Student: The target is a CheW-like domain-containing protein from Paenibacillaceae: MKNYIVLGLNGEKYALSISEIQEIIKVQPITEVPCDKPFVKGVINLRGRIVPVIGLSARFGAEEAEQGPSARIVIVSSEADDIGIGVDSVDQVASFDEILPPAADNSAVASRDYLAGIGKLGDRLVSILDLKAVLGLRGEL

The starting binder is a nanobody: QVQLQESGGGLVQPGGSLRLSCAASGTSFGFKFAGWYRQAPGKERELVASIYGYSLIEYAESVEGRFTISRDNVKNTLYLQMNSLKPEDTAMYYCRDWETDSWGQGTQVTVSS

Modelled complex:
């Protein structure tokens, strides 16, 4: 059975498999860097390593919400480096009753190109992110 | 499969302290994504403390400031230090590792004068 972290973003719920996550941290100051990609927020210093941070809403082509006290950075690994994904909240750990094929109309902002599936949790549906698609292999920074 | 075993529960007076342990057996184990749950009679199981990777720790509001989760990766053990215990903390306490989706069998904590 796989466990997922349920993430909050612009009032919507998304999920990533725990097996894809290195750690979750509280938001810390992000150092802006010159970049022509609007979803790249900058870099952070994570225990001596420089980690680029993307905003998940901006990755989907939406405006980033104002950061609240629940905001988190989810640290994931690409093949070469760690990458931070900024989210509005980390809500819960979930095991889905059923996982359905992705469909674009199950999410207000994410296209189905960014989805690996739709998790059913009781009477709720949660969009499961395709991490490789979200990171865009050449766009991982 | 990893096997988890809780210990350290018991009967304690209000204001007292207990330290719960959750020992992992089987293969090497680190409690990277892990937590403590509790279930009081007639209530649903609730998460009270969790670790998310290297350093992020979260607590339920009802236990914040009184409970401390920690781990010892050498001993493959997850801990819950419970201070200033209240009758409302009476419950069966379970550890869980989310990477292996493993549960312990539980240890009873009873806070009563």
């Amino acid at each position: 059975m796989k466990n997922y972290i349920v993430l909050g973003l612009n009032g919507e719920k998304y999920a990533l498999s725990i097996s894809e996550i290195q750690e979750i941290i509280k938001v810390q100051p992000i150092t802006e860097v010159p970049c022509d990609k609007p979803f790249v927020k900058g870099v952070i210093n994570l225990r001596g390593r420089i980690v680029p941070v993307i905003g998940l809403s901006a990755r989907f082509g939406a405006e980033e919400a104002e950061q609240g006290p629940s905001a988190r950075i989810v640290i994931v690994s690409s093949e070469a480096d760690d990458i931070g994904i900024g989210v509005d909240s980390v809500d819960q750990v979930a095991s889905f009753d059923e996982i359905l094929p992705p469909a674009a109309d199950n999410s207000a902002v994410a296209s189905r190109d960014y989805l690996a599936g739709i998790g059913k949790l009781g009477d709720r549906l949660v969009s499961i992110l395709d991490l490789k698609a979200v990171l865009g292999l050449r766009g991982e920074l | 499969q990893v096997q988890l075993q809780e210990s350290g529960g018991g009967l304690v007076q209000p204001g007292g302290s207990l330290r719960l342990s959750c020992a992992a057996s089987g293969t090497s184990f680190g409690f990277k994504f892990a937590g403590w749950y509790r279930q009081a009679p007639g209530k649903e199981r609730e998460l009270v403390a969790s670790i998310y990777g290297y350093s992020l720790i979260e607590y339920a509001e009802s236990v914040e400031g009184r409970f401390t989760i920690s781990r010892d990766n050498v001993k493959n053990t997850l801990y819950l230090q419970m201070n200033s215990l209240k009758p409302e903390d009476t419950a069966m306490y379970y550890c869980r590792d989310w990477e292996t989706d493993s549960w312990g069998q539980g240890t009873q904590v009873t806070v009563s004068s």

How does it sit?

Tutor: Every structure and effect on binding here comes from computation, not experiment. Numbering is sequential along each chain.

In CDR1, Lys32 rests against target Gln22, and Phe33 against target Ile18, Ile21 and Gln22. In CDR2, Tyr52 meets target Ile5 and Ile24, with a backbone-to-backbone hydrogen bond to the latter. Tyr54 lies against target Arg47, Leu56 covers target Ile24 and Lys26, and Glu58 forms a salt bridge with target Arg72. In CDR3, Trp98 contacts target Asn3, Ile18 and Val93, and Asp101 touches target Met1. Both Asp101 and the Trp98 backbone hydrogen-bond to target Asn3.

Student: What about leucine in place of Tyr54 and asparagine in place of Asp101?

Tutor: This candidate ranks worse than the start. Leu54 keeps target Arg47 and adds Glu23, while Asn101 keeps the bond to target Asn3 but loses Met1. Losing either the ring or the negative charge could matter.

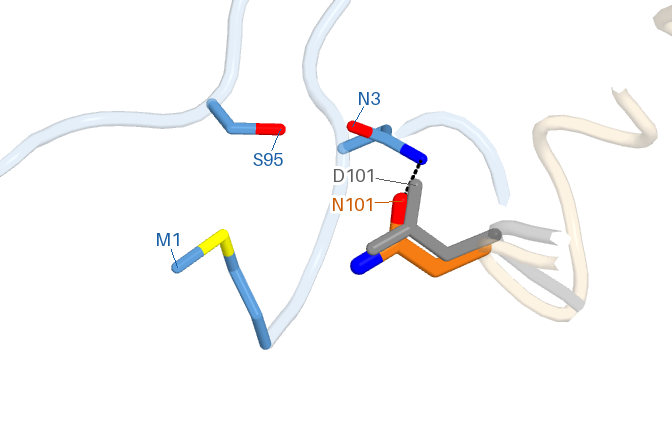
Asparagine (orange) in place of Asp101 (gray), with target Met1, Asn3 and Ser95 (blue). Here and below, any dashes link polar atoms that lie close in one sampled model; a bond that most other predictions lack is treated as absent in the text.

Student: Valine in place of Tyr52 and phenylalanine in place of Leu56?

Tutor: The modelled interface deteriorates sharply, leaving no reliable pose. Both original residues lean on target Ile24, so shrinking one while enlarging the other may spoil that fit.

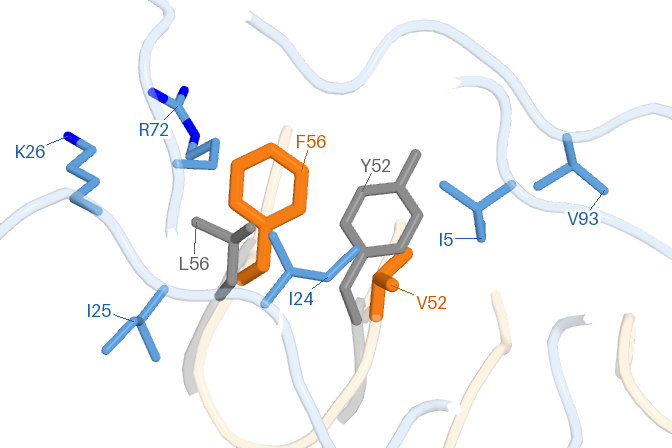
Binder Val52 and Phe56, with target Ile5, Ile24 and Lys26.

Student: Arginine in place of both Lys32 and Ser55?

Tutor: That comes out behind the start. Arg32 trades packing against target Gln22 for hydrogen bonds to the backbone of target Ile21 and Gln22. Position 55 still has no lasting contact, and Asp101 loses target Met1. These contacts leave the cause unclear.

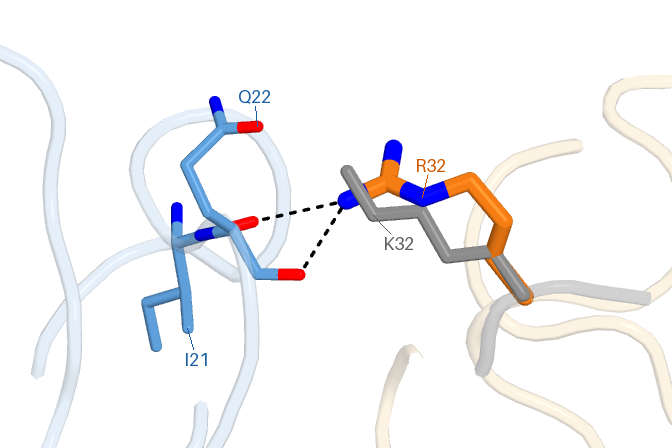
Arginine in place of Lys32, with target Ile21 and Gln22.

Student: Leucine in place of Tyr52, alanine in place of Tyr54, glycine in place of Trp98 and tyrosine in place of Glu99?

Tutor: It is a far poorer predicted binder, with no dependable placement. Three aromatic side chains disappear together, probably stripping cover from hydrophobic target residues such as Ile18, Ile24 and Val93.

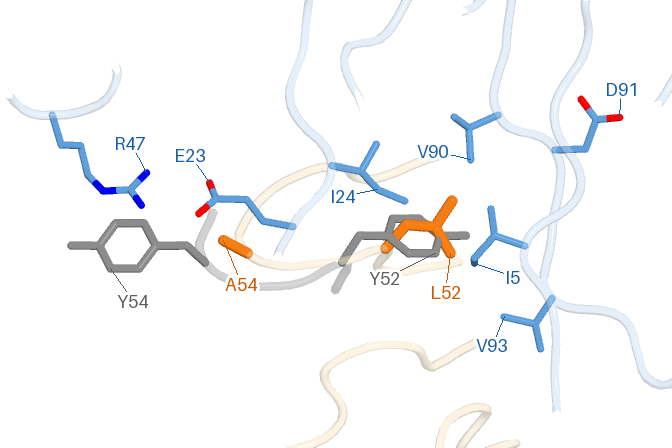
Binder Leu52 and Ala54, with target Ile5, Ile24 and Arg47.

Student: Asparagine in place of Gly30, arginine in place of Lys32, glutamate in place of Tyr54 and threonine in place of Ile57?

Tutor: This ranks better and becomes the best design so far. Arg32 again bonds to the target backbone, Phe33 gains target Glu23, and positions 30 and 57 still lack steady contacts. Glu54 lies against target Arg47 as tyrosine did. Opposite charges may help there, though no salt bridge appears. Arg32 also features in a losing candidate, and no single substitution can take the credit.

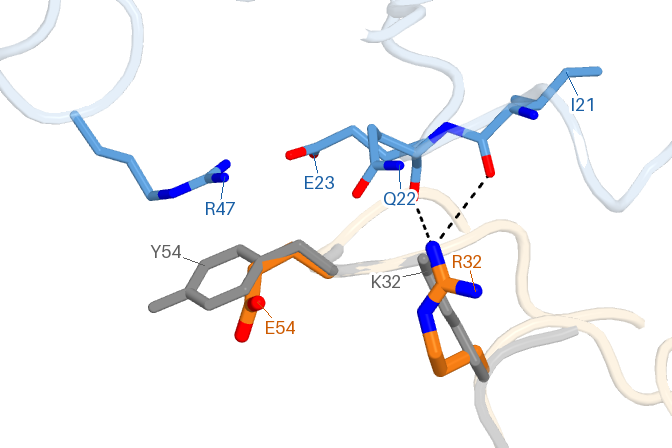
Binder Arg32 and Glu54, with target Ile21, Gln22 and Arg47.

Student: Asparagine in place of Arg32, serine in place of Arg96, and glutamate in place of both Tyr52 and Asp101?

Tutor: The candidate falls far behind in the prediction, and its pose is uncertain. Asparagine may be too short for Arg32's bonds, and Glu52 would put a charge beside hydrophobic target Ile5 and Ile24.

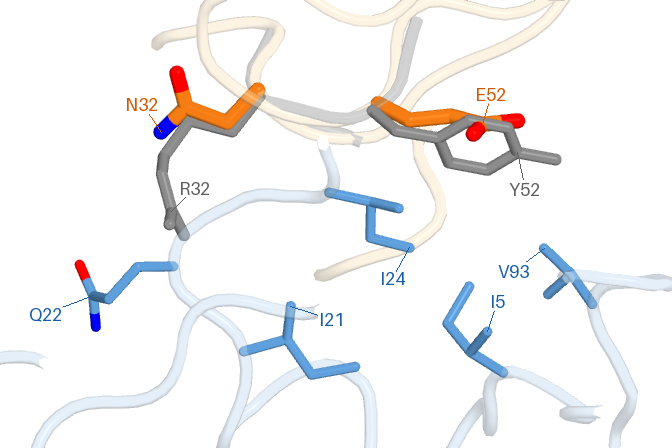
Binder Glu52 and Asn32 laid onto the earlier pose, with target Ile5, Gln22 and Ile24.

Student: Histidine in place of Gly53, methionine in place of Leu56, leucine in place of Trp98 and isoleucine in place of Glu99?

Tutor: It ranks far worse, without a trustworthy pose. Gly53 grazes target Gln22 and Glu23, where histidine may lack room, and leucine may not span target Ile18 and Val93 as tryptophan does.

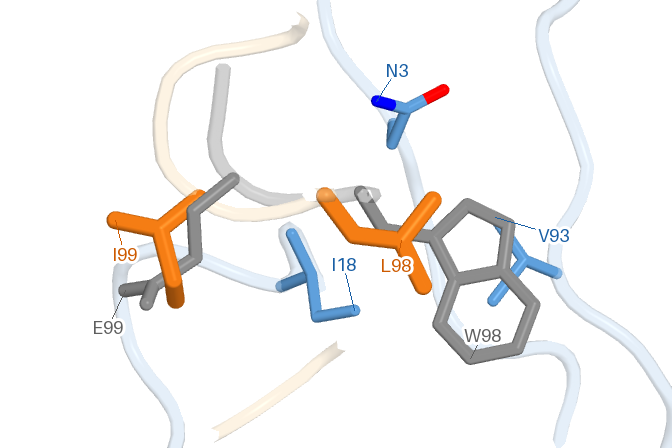
Binder Leu98 and Ile99, with target Asn3, Ile18 and Val93.

Student: Methionine in place of Tyr52 and histidine in place of Trp98?

Tutor: The modelled interface deteriorates greatly, and the new contacts cannot be read. A flexible chain and a smaller, more polar ring plausibly cover the target's isoleucines less well than the original aromatics.

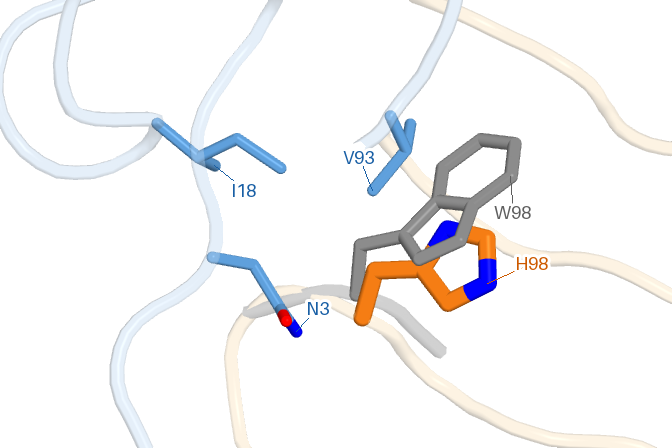
Histidine in place of Trp98, with target Asn3, Ile18 and Val93.

Student: Tyrosine in place of both Arg32 and Asp101, phenylalanine in place of Tyr52 and valine in place of Glu99?

Tutor: This is a much poorer predicted binder, with no settled pose. Phe52 keeps a ring, but the new tyrosines may disrupt hydrogen bonds to target Ile21, Gln22 and Asn3. Whether Tyr52's hydroxyl matters stays open.

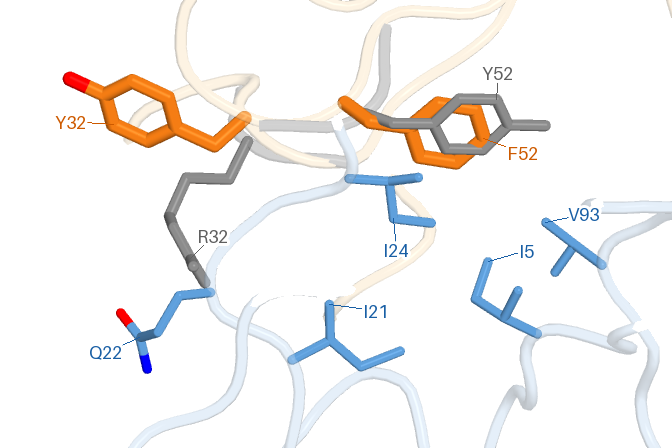
Binder Phe52 and Tyr32 laid onto the earlier pose, with target Ile21, Gln22 and Ile24.

Student: Aspartate in place of Glu99 and valine in place of Asp101?

Tutor: That ranks worse. Position 99 still only brushes target Ile18, and Phe33 gains target Ile24. Valine's side chain cannot hydrogen-bond, and the lost bond to target Asn3 is the likeliest cost.

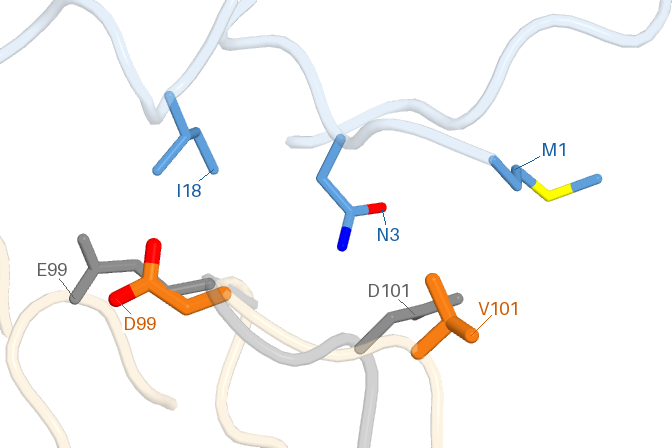
Binder Val101 and Asp99, with target Met1, Asn3 and Ile18.

Student: Valine in place of Phe29 and leucine in place of Phe33?

Tutor: The modelled interface improves, and both substitutions carry forward. Leu33 keeps target Ile18 and Ile21 while releasing Gln22 and Glu23, and Arg32 now also rests against target Gln22. Leucine may fit the isoleucine pair more neatly, though position 29, without steady contact before or after, could act indirectly.

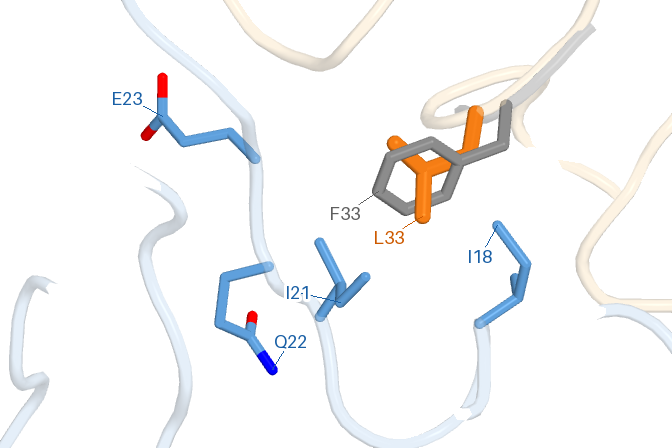
Leucine in place of Phe33, with target Ile18, Ile21, Gln22 and Glu23.

Student: Tyrosine in place of Arg32 and arginine in place of Glu54?

Tutor: It comes out far behind the best design so far and cannot be placed reliably. The arginine that bonds to the target backbone is gone, and Arg54 may repel target Arg47.

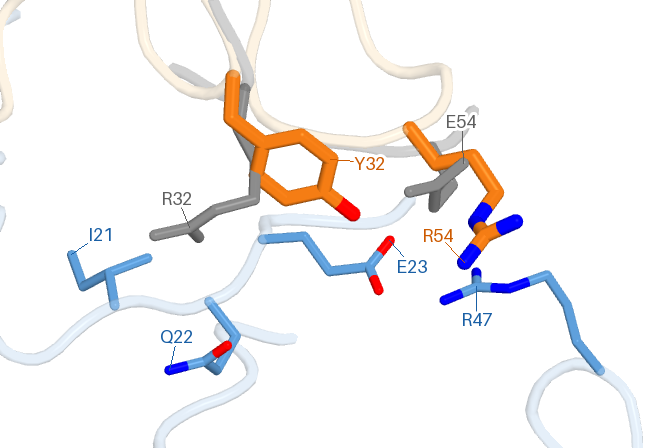
Binder Tyr32 and Arg54, with target Ile21, Gln22 and Arg47.

Student: Proline in place of Gly53 and glycine in place of Leu56?

Tutor: This candidate ranks much worse, its pose unresolved. Glycine cannot reproduce Leu56's packing across target Ile24, Ile25 and Lys26, and proline may distort the loop beside Tyr52's backbone bond.

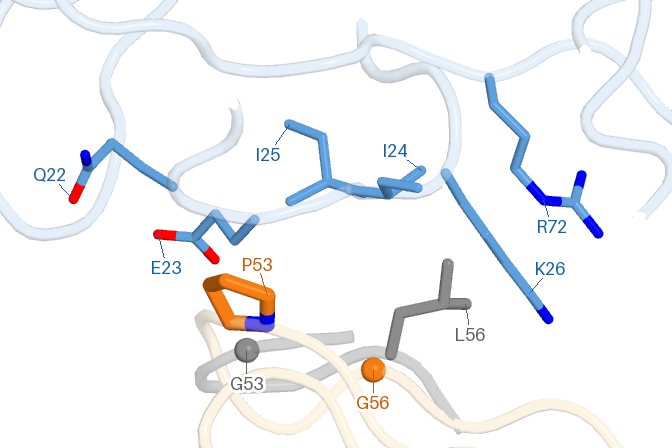
Binder Gly56 and Pro53 laid onto the earlier pose, with target Glu23, Ile24 and Lys26.

Student: Phenylalanine in place of Leu56, and tyrosine in place of Glu54, Trp98 and Asp101?

Tutor: The result is a far poorer predicted binder with no convincing pose. The acidic groups near target Arg47 and Asn3 vanish and two hydrophobic contacts change shape, so several causes are possible.

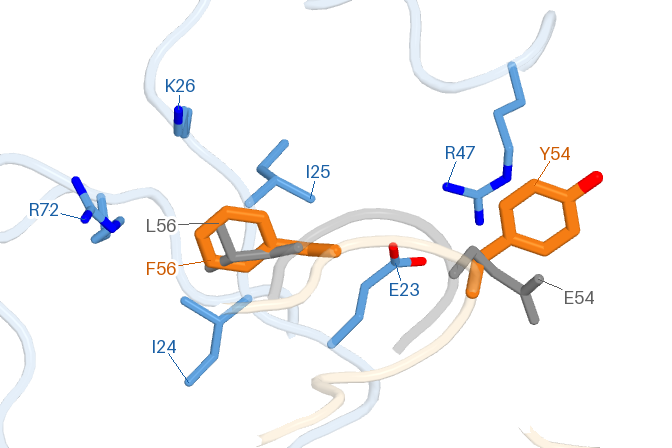
Binder Phe56 and Tyr54, with target Ile24, Lys26 and Arg47.

Student: Proline in place of both Arg32 and Tyr52, arginine in place of Gly53 and tyrosine in place of Glu54?

Tutor: The modelled interface deteriorates severely, and no clear placement emerges. Proline restricts the backbone and lacks an amide hydrogen, which could undo the pairing with target Ile24. Arg32's bonding side chain is lost too.

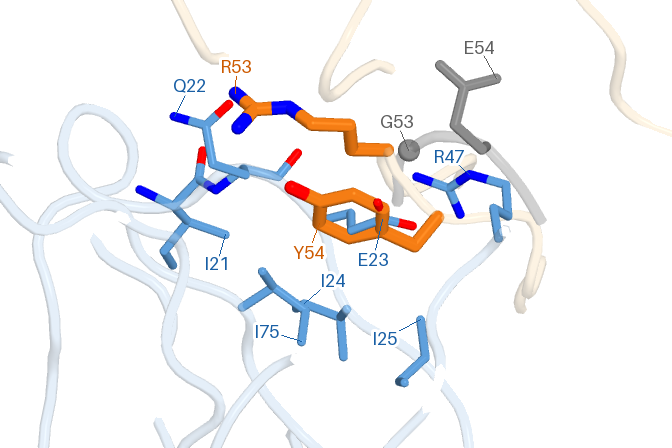
Binder Tyr54 and Arg53 laid onto the earlier pose, with target Gln22, Glu23 and Arg47.

Student: Threonine in place of Arg96 and asparagine in place of Glu99?

Tutor: This comes out ahead, and both substitutions stay. Thr96 gives up a hydrogen bond that Arg96 makes to target Asn3, while Asn99 lightly touches target Ser19 as well as Ile18. The contacts do not explain the gain.

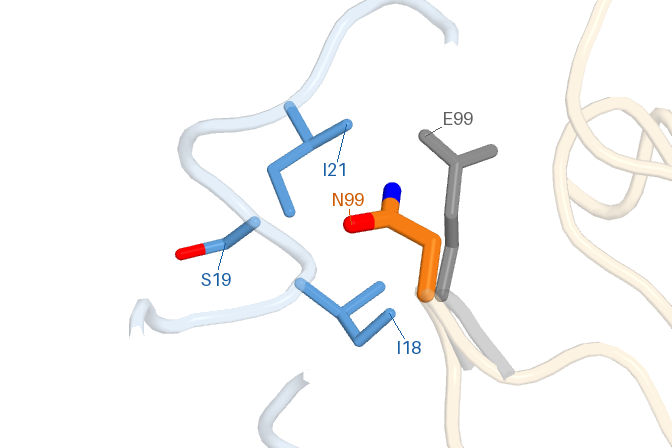
Asparagine in place of Glu99, with target Ile18, Ser19 and Ile21.

Student: Which design is best overall?

Tutor: That last candidate, which ranks far better than the start and has a confidently predicted interface: QVQLQESGGGLVQPGGSLRLSCAASGTSVNFRLAGWYRQAPGKERELVASIYGESLTEYAESVEGRFTISRDNVKNTLYLQMNSLKPEDTAMYYCTDWNTDSWGQGTQVTVSS

It carries Val29, Asn30, Arg32, Leu33, Glu54, Thr57, Thr96 and Asn99.

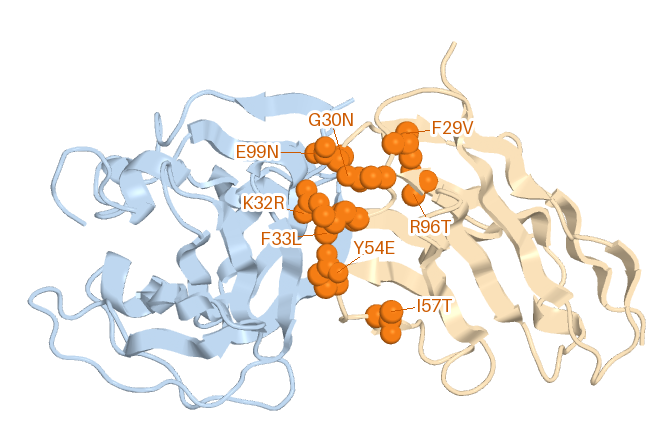
The final complex, with the target pale blue, the binder pale orange and side chains that differ from the start as orange spheres.

Student: What does this target want from a binder?

Tutor: The predictions favor hydrophobic cover: Leu33 on target Ile18 and Ile21, Tyr52 on target Ile24 with its backbone bond, Leu56 across target Ile24 to Lys26, and Trp98 on target Ile18 and Val93. Around that, they favor polar partners: Arg32 for the target backbone at Ile21 and Gln22, Glu54 near target Arg47, and Asp101 for target Asn3. Glu58 pairs with target Arg72 but is never varied.

Since substitutions always come in groups, each preference is an inference. The predictions argue against replacing Tyr52 or Trp98, crowding or stiffening Gly53, reshaping Leu56, putting a positive charge at binder position 54, or giving up Asp101.